A minibinder against a DUF3795 protein, mutation by mutation

The starting design is a 78-residue, three-helix minibinder that lies against a DUF3795 domain-containing protein from Thermotogae, mainly through its third helix. All structures and binding effects here are computed rather than measured.

Target sequence: MDWVSSLRGYCGIDCGECNAYKATVNKDNALKAKTAAKWNEQLGTNMKPEELTCLGCKSNVNIRYCSECHIKACNETKGTEICSDCDSYPCDQITDFLKHMPEVKALLDQLYDIRKRFSK

Starting design: QFKQMMKRFNELMDKVEKAENKEELKRILKELEKLNKDMTEFMEKSGSLSKSSRLHFKFLFAMLEQLKRMVEKKLLNN

Computed backbone of the complex, before any changes:
Amino acid sequence: MDWVSSLRGYCGIDCGECNAYKATVNKDNALKAKTAAKWNEQLGTNMKPEELTCLGCKSNVNIRYCSECHIKACNETKGTEICSDCDSYPCDQITDFLKHMPEVKALLDQLYDIRKRFSK
Amino acid sequence: QFKQMMKRFNELMDKVEKAENKEELKRILKELEKLNKDMTEFMEKSGSLSKSSRLHFKFLFAMLEQLKRMVEKKLLNN
């Protein structure tokens, strides 16, 4: 196995499913350009295709927005691997971050519930 | 197939909750490994899973790994 957990980011998003990651590992410049155009249109950014080089938020090769990501910074400060490991989960930061991705939030809720159920 | 594997996962959650000693936890850990292997083999054989089904299985793998971590922590507490 395992196409599973090493690519799941601090926020619960699976970096292995991200087009920036896929374009980077496959050296797919057309996908990088398409993804940059899509993100710029949807998010109002001005990213160039070469700025989408990313191997995941837990790697040392990621987009510049990862260096500004409060979710990553918080997890790194606390020494947690994912927001569902935090004793204060759910907080306003992760809830707002995932407001348009309810299925990811639901996964974090499940991971948190499993941890709390069996921590004793 | 997903519903069957989710049912097996929920049964293992109940077994972990009821476990009273390390030997039970070690057996549960082997069952968790078996479920992980069965899910992996199913995903490899199923070339036509929808995006939604693939997402559901990926989430179940994440939950299985979390439960495995909890069992391993219990085994370390002597």

The binder's first and third helices meet a target helix carrying Leu107, Leu111, Ile114, Arg117 and Phe118. The third also reaches the target's Trp3 and its acidic Asp14, Glu17 and Asp85. Each variant mutates the baseline, meaning the best binder so far.

The first variant puts isoleucine in place of Val16, which touches target Phe118, and histidine in place of Gln66, which lies against target Leu111 and Ile114 and hydrogen-bonds to the former's backbone. Following these mutations, the target is predicted to be bound far worse. Both new residues keep the old contacts, so the cause is unclear, though binder Lys58 loses its salt bridge to target Asp14.

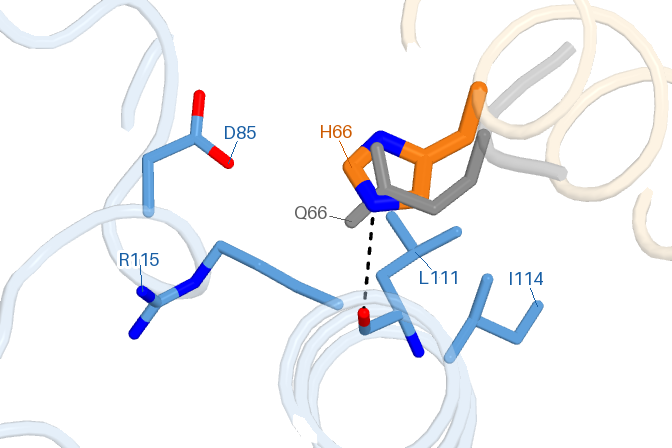
Histidine in place of Gln66 near target Leu111 and Ile114, with the old side chain gray, the new orange and target residues blue. These views use one predicted model apiece and draw its polar contacts as dashes; the discussion ignores those that don't recur across predictions.

Next, tyrosine replaces Lys58, which touches target Trp3 and pairs with target Asp14 and Glu17, while methionine replaces Gln66 beside target Leu111. With the binder so modified, its predicted affinity falls sharply. No reliable pose emerges, but losing both a charge and a hydrogen-bonding amide is a plausible cause.

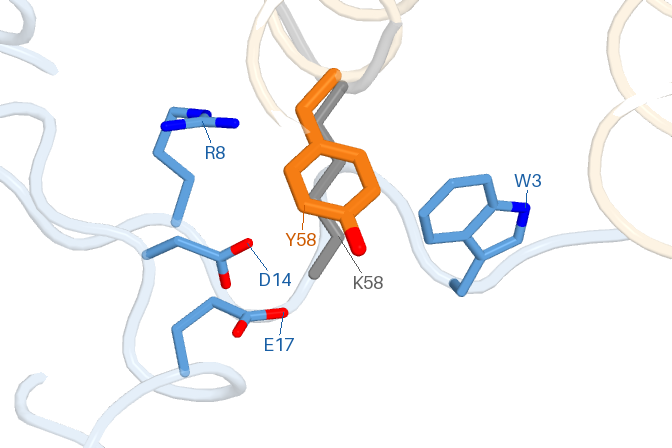
Tyrosine in place of Lys58, overlaid on the baseline pose near target Asp14 and Glu17.

Another variant puts leucine in place of Lys58 at that acidic pair, leucine in place of Phe9 and isoleucine in place of Leu55. The last two originals graze target Ile114 and Glu103, respectively. For predicted binding, the combination is harmful. Leu58 touches target Glu17 and makes a backbone hydrogen bond with target Arg8, which probably cannot repay two lost salt bridges.

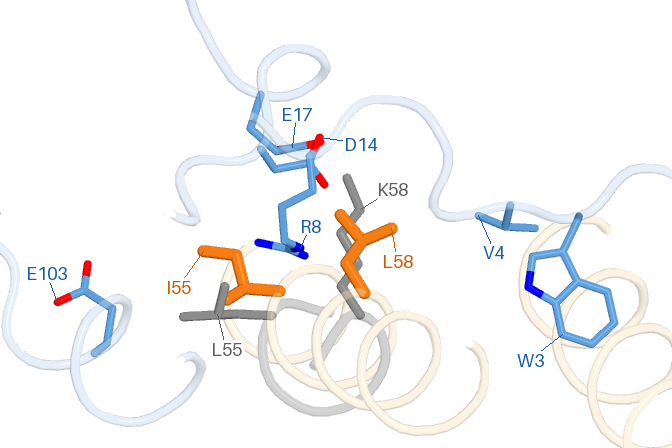
Leucine in place of Lys58 and isoleucine in place of Leu55, with target Arg8, Glu17 and Glu103.

Glutamine now replaces Val16 beside target Phe118, arginine replaces Glu65, which hydrogen-bonds to target Ser5, and isoleucine replaces Met70, which rests on target Arg115 and Phe118. After these mutations, the binder is expected to hold on far more loosely. Its placement is uncertain, though a polar group beside an aromatic ring and a reversed charge are both suspects.

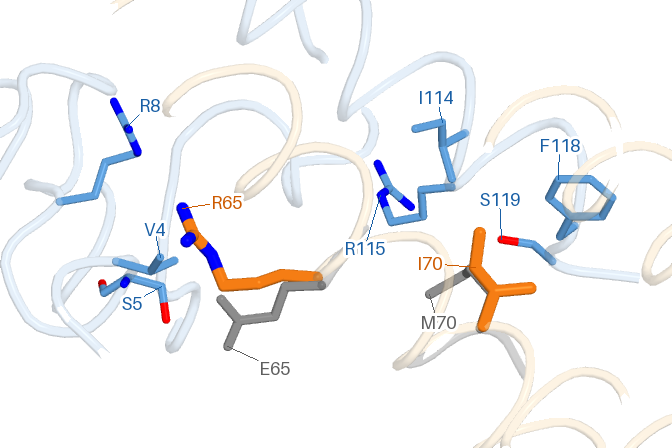
Arginine in place of Glu65 and isoleucine in place of Met70, overlaid on the baseline pose near target Ser5 and Phe118.

Next come glutamine in place of Met13, which touches target Ile114 and Phe118, lysine in place of Arg54, which pairs with target Glu17, and tyrosine in place of Gln66 at target Leu111. Together they have little effect on predicted binding. Tyr66 hydrogen-bonds to target Ser84 and Asp85, and Gln13 to target Arg117, while Lys54 makes no lasting contact. Gains and losses may cancel.

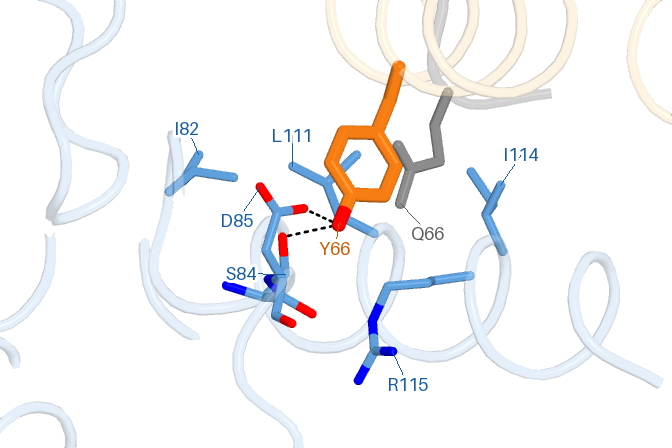
Tyrosine in place of Gln66, with target Ser84, Asp85 and Leu111.

Tyrosine then replaces Arg54, the partner of target Glu17, while phenylalanine replaces Met70 and leucine replaces Lys74, both neighbors of target Phe118. Following these mutations, the target should be bound much worse, according to the prediction. The binder sits differently, with Phe70 reaching target Trp3, Leu74 on target Phe118 and Tyr54 disengaged. The added hydrophobic surface may favor a poorer arrangement.

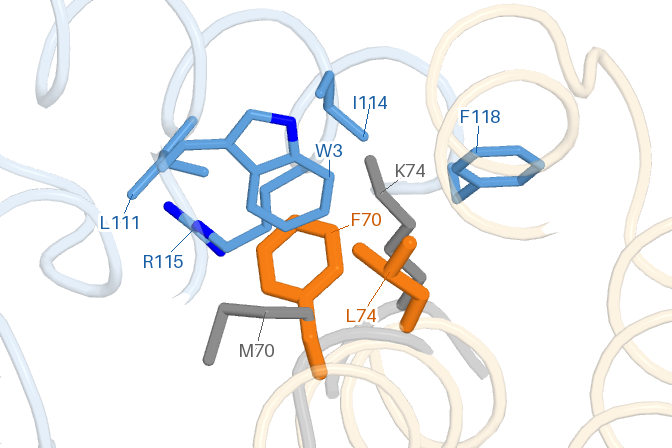
Phenylalanine in place of Met70 and leucine in place of Lys74 near target Trp3 and Phe118, with the old binder overlaid on the new pose.

Threonine replaces Glu65, the partner of target Ser5, and isoleucines replace Leu67 and Lys74, which both touch target Phe118. Through these mutations, computed affinity drops steeply. Ile67 keeps its contact, but Ile74 does not, and Thr65 only brushes target Asp2. Three beta-branched residues, which tend to suit helices poorly, may also unsettle the third helix.

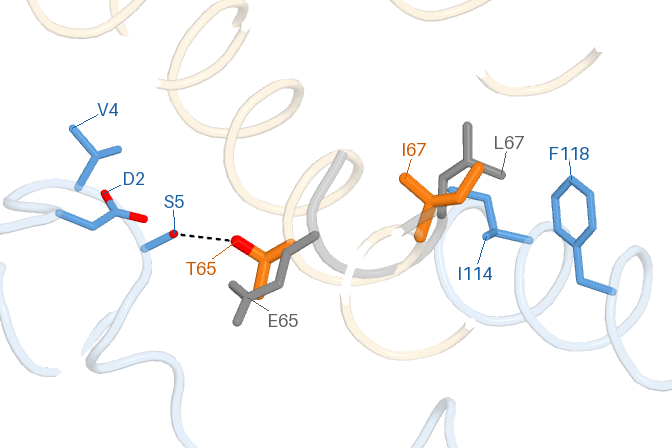
Isoleucine in place of Leu67 and threonine in place of Glu65, with target Asp2, Ser5 and Phe118.

The next variant has isoleucine in place of Val16 at target Phe118, plus proline in place of Met43 and tyrosine in place of Phe61, two residues that touch target Trp3. For modelled binding, this is detrimental. Neither Pro43 nor Tyr61 keeps hold of the target, whose Trp3 now meets binder Leu32 and Glu33. Proline may well distort the second helix.

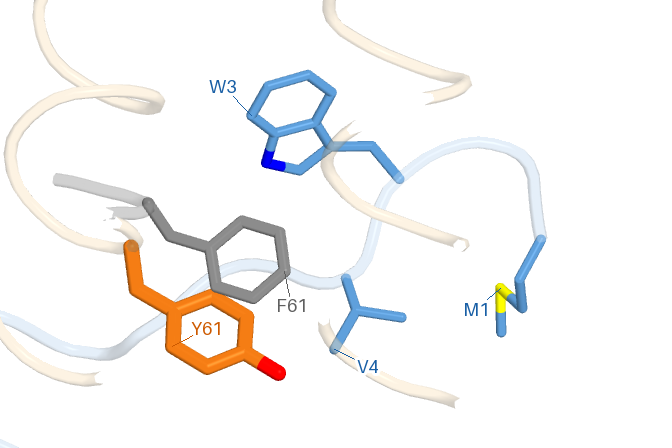
Tyrosine in place of Phe61, with target Trp3 and Val4.

Leucine now replaces Phe61, which covers target Trp3 and Val4, and valine replaces Ala62, which faces target Leu107. After these mutations, the binder is predicted to hold on about as tightly as the baseline. Leu61 loses the ring's contacts, but Val62 extends to target Leu111, perhaps compensating.

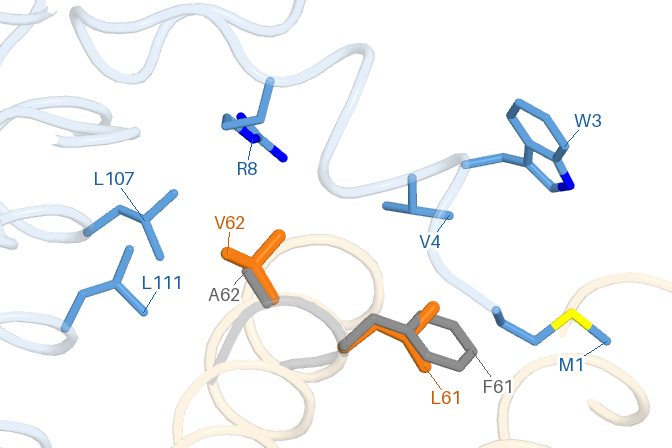
Valine in place of Ala62 and leucine in place of Phe61, with target Trp3, Leu107 and Leu111.

Isoleucines replace Leu12 and Thr40, and alanine replaces Leu75. Among the originals, only Thr40 reaches the target, grazing its Met1. These mutations leave predicted binding about the same. Ile40 brushes target Asp2 and the others stay clear, so the positions are probably too peripheral to matter much.

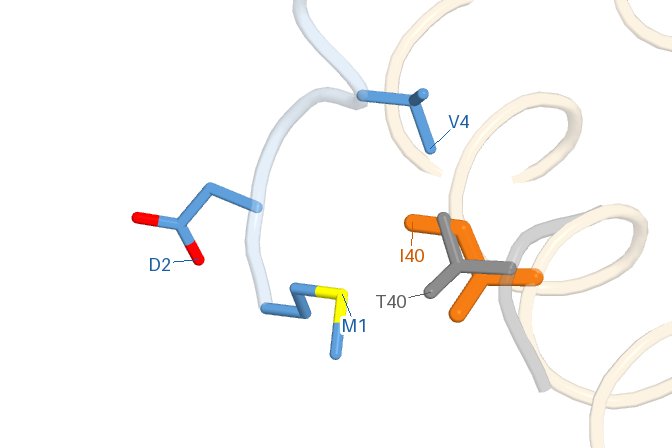
Isoleucine in place of Thr40, with target Met1 and Asp2.

Lysine replaces the binder's Glu17, which pairs with target Arg117, phenylalanine replaces Glu65 at target Ser5, and methionine replaces Leu67 at target Phe118. Following these mutations, the target is expected to be bound far worse. There is no dependable structure to inspect, but the new lysine could repel the arginine that glutamate attracts.

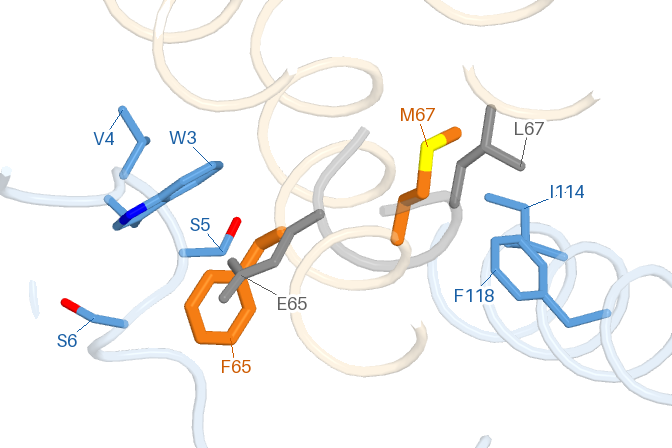
Phenylalanine in place of Glu65 and methionine in place of Leu67, with target Ser5 and Phe118.

Glutamine goes in place of Phe9, which skims target Ile114, and valine in place of Phe59, which leans on target Glu103 and Leu107. With these two mutations, modelled affinity falls a long way. The binder cannot be placed with confidence, and removing two large rings may disturb its own core as well as the interface.

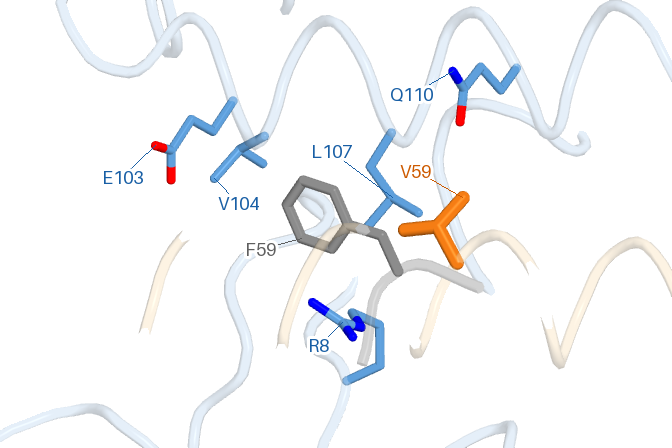
Valine in place of Phe59, with target Glu103 and Leu107.

Tyrosine replaces Leu25, which lies off the interface, and arginine replaces Lys58, the partner of target Asp14 and Glu17. For predicted binding, the pair is beneficial, and both mutations enter the baseline. Arg58 keeps both salt bridges, lies against target Glu17 and adds a backbone hydrogen bond with target Arg8. Its broad, charged tip likely suits the acidic pair. Tyr25 stays clear of the target, though an indirect contribution is possible.

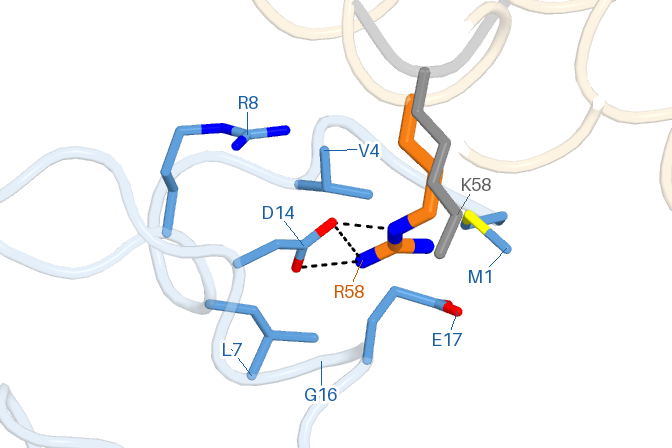
Arginine in place of Lys58, with target Arg8, Asp14 and Glu17.

On this baseline, glutamine replaces Arg58 at the acidic pair, arginine replaces Leu32, which grazes target Trp3, and histidine replaces Lys74, now hydrogen-bonded to the backbone of target Phe118. After these mutations, the binder is predicted to grip far more loosely. No pose is trustworthy, but neutralizing position 58 would again remove two salt bridges.

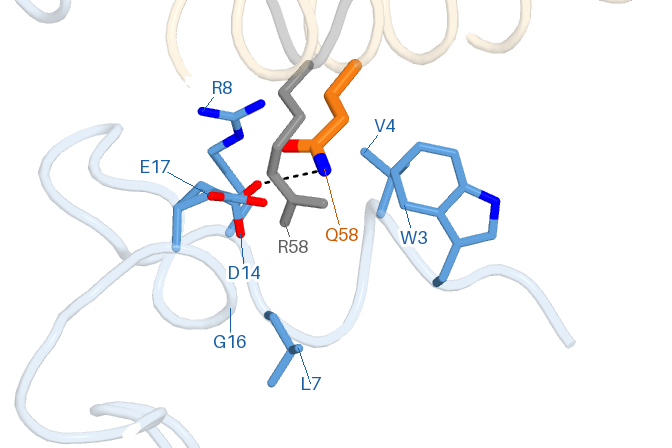
Glutamine in place of Arg58, with target Arg8, Asp14 and Glu17.

Aspartate replaces binder Glu17 beside target Arg117 and Phe118, methionine replaces Leu55, which skims target Glu103, and asparagine replaces Phe59 on target Glu103 and Leu107. These mutations improve predicted binding, and all three are carried forward. Binder Asp17 keeps the salt bridge, Met55 settles against target Glu103, and Asn59 hydrogen-bonds to target Arg8 while still touching target Leu107. A flexible methionine and a small amide may suit this partly polar patch, though no mutation can be credited alone.

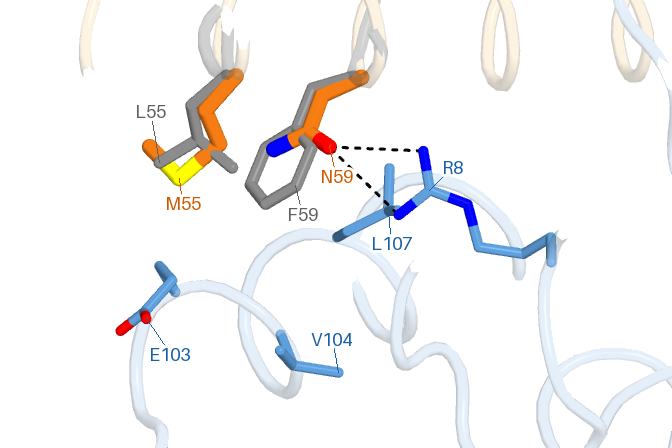
Asparagine in place of Phe59 and methionine in place of Leu55, with target Arg8, Glu103 and Leu107.

Methionine then replaces Glu44, which has no stable target contact, tyrosine replaces Arg58 at the acidic pair, and aspartate replaces Glu65, now against target Trp3. Following these mutations, the target is predicted to be bound worse than by the baseline. Met44 grazes target Met1, Asp65 hydrogen-bonds to target Trp3 and Ser6, and Tyr58 to target Glu17. These bonds seem a poor exchange for arginine's salt bridges.

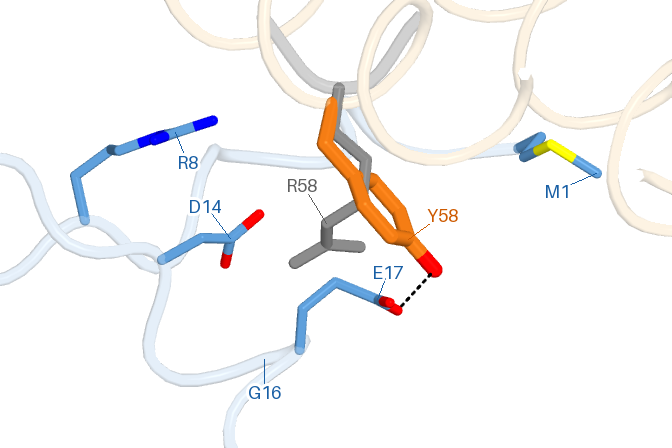
Tyrosine in place of Arg58, with target Asp14 and Glu17.

Threonine replaces Asn21, in a loop off the interface, and leucine replaces Gln66, which hydrogen-bonds to the backbone of target Leu111. With the binder modified this way, predicted affinity holds about steady, and the baseline stands. Leu66 gives up the bond but still touches target Leu111 and Ile114, suggesting that hydrophobic contact can suffice here.

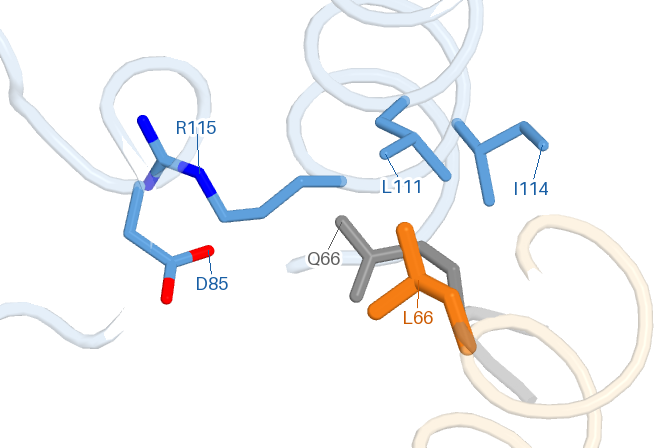
Leucine in place of Gln66, with target Leu111 and Ile114.

The best design overall is: QFKQMMKRFNELMDKVDKAENKEEYKRILKELEKLNKDMTEFMEKSGSLSKSSRMHFRNLFAMLEQLKRMVEKKLLNN

It differs from the start by Asp17, Tyr25, Met55, Arg58 and Asn59. It is predicted to bind better, and its interface is modelled with confidence.

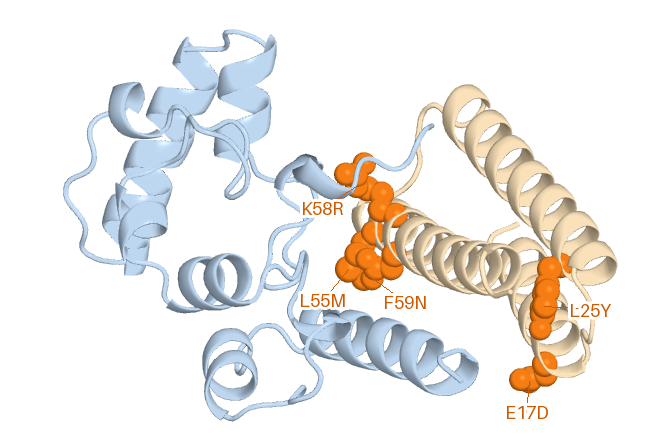
The final complex, with the target pale blue, the binder pale orange and side chains that differ from the start as orange spheres.

The predictions favor a binder that matches this target's charges, especially with a positive residue at position 58 facing target Asp14 and Glu17. The best design has arginine there, and every variant with a neutral replacement fares worse, although each carries other mutations too. The design also sets Arg54 against target Glu17, Arg69 against target Asp85, and acids at binder positions 14 and 17 against target Arg117.

Over the target's Ile114 and Phe118, the predictions favor keeping the hydrophobic cover of binder Met13, Val16, Met63, Leu67 and Met70. Near target Arg8, Glu103 and Leu107, they favor methionine at position 55 together with asparagine at 59. Binder position 66 accepts glutamine, tyrosine or leucine, but variants with histidine or methionine do badly, so its tolerance is uncertain. The combinations to avoid are those that reverse the charge of an interface acid, put proline or several beta-branched residues into a helix, or replace Glu65, which changes only in variants predicted to bind worse.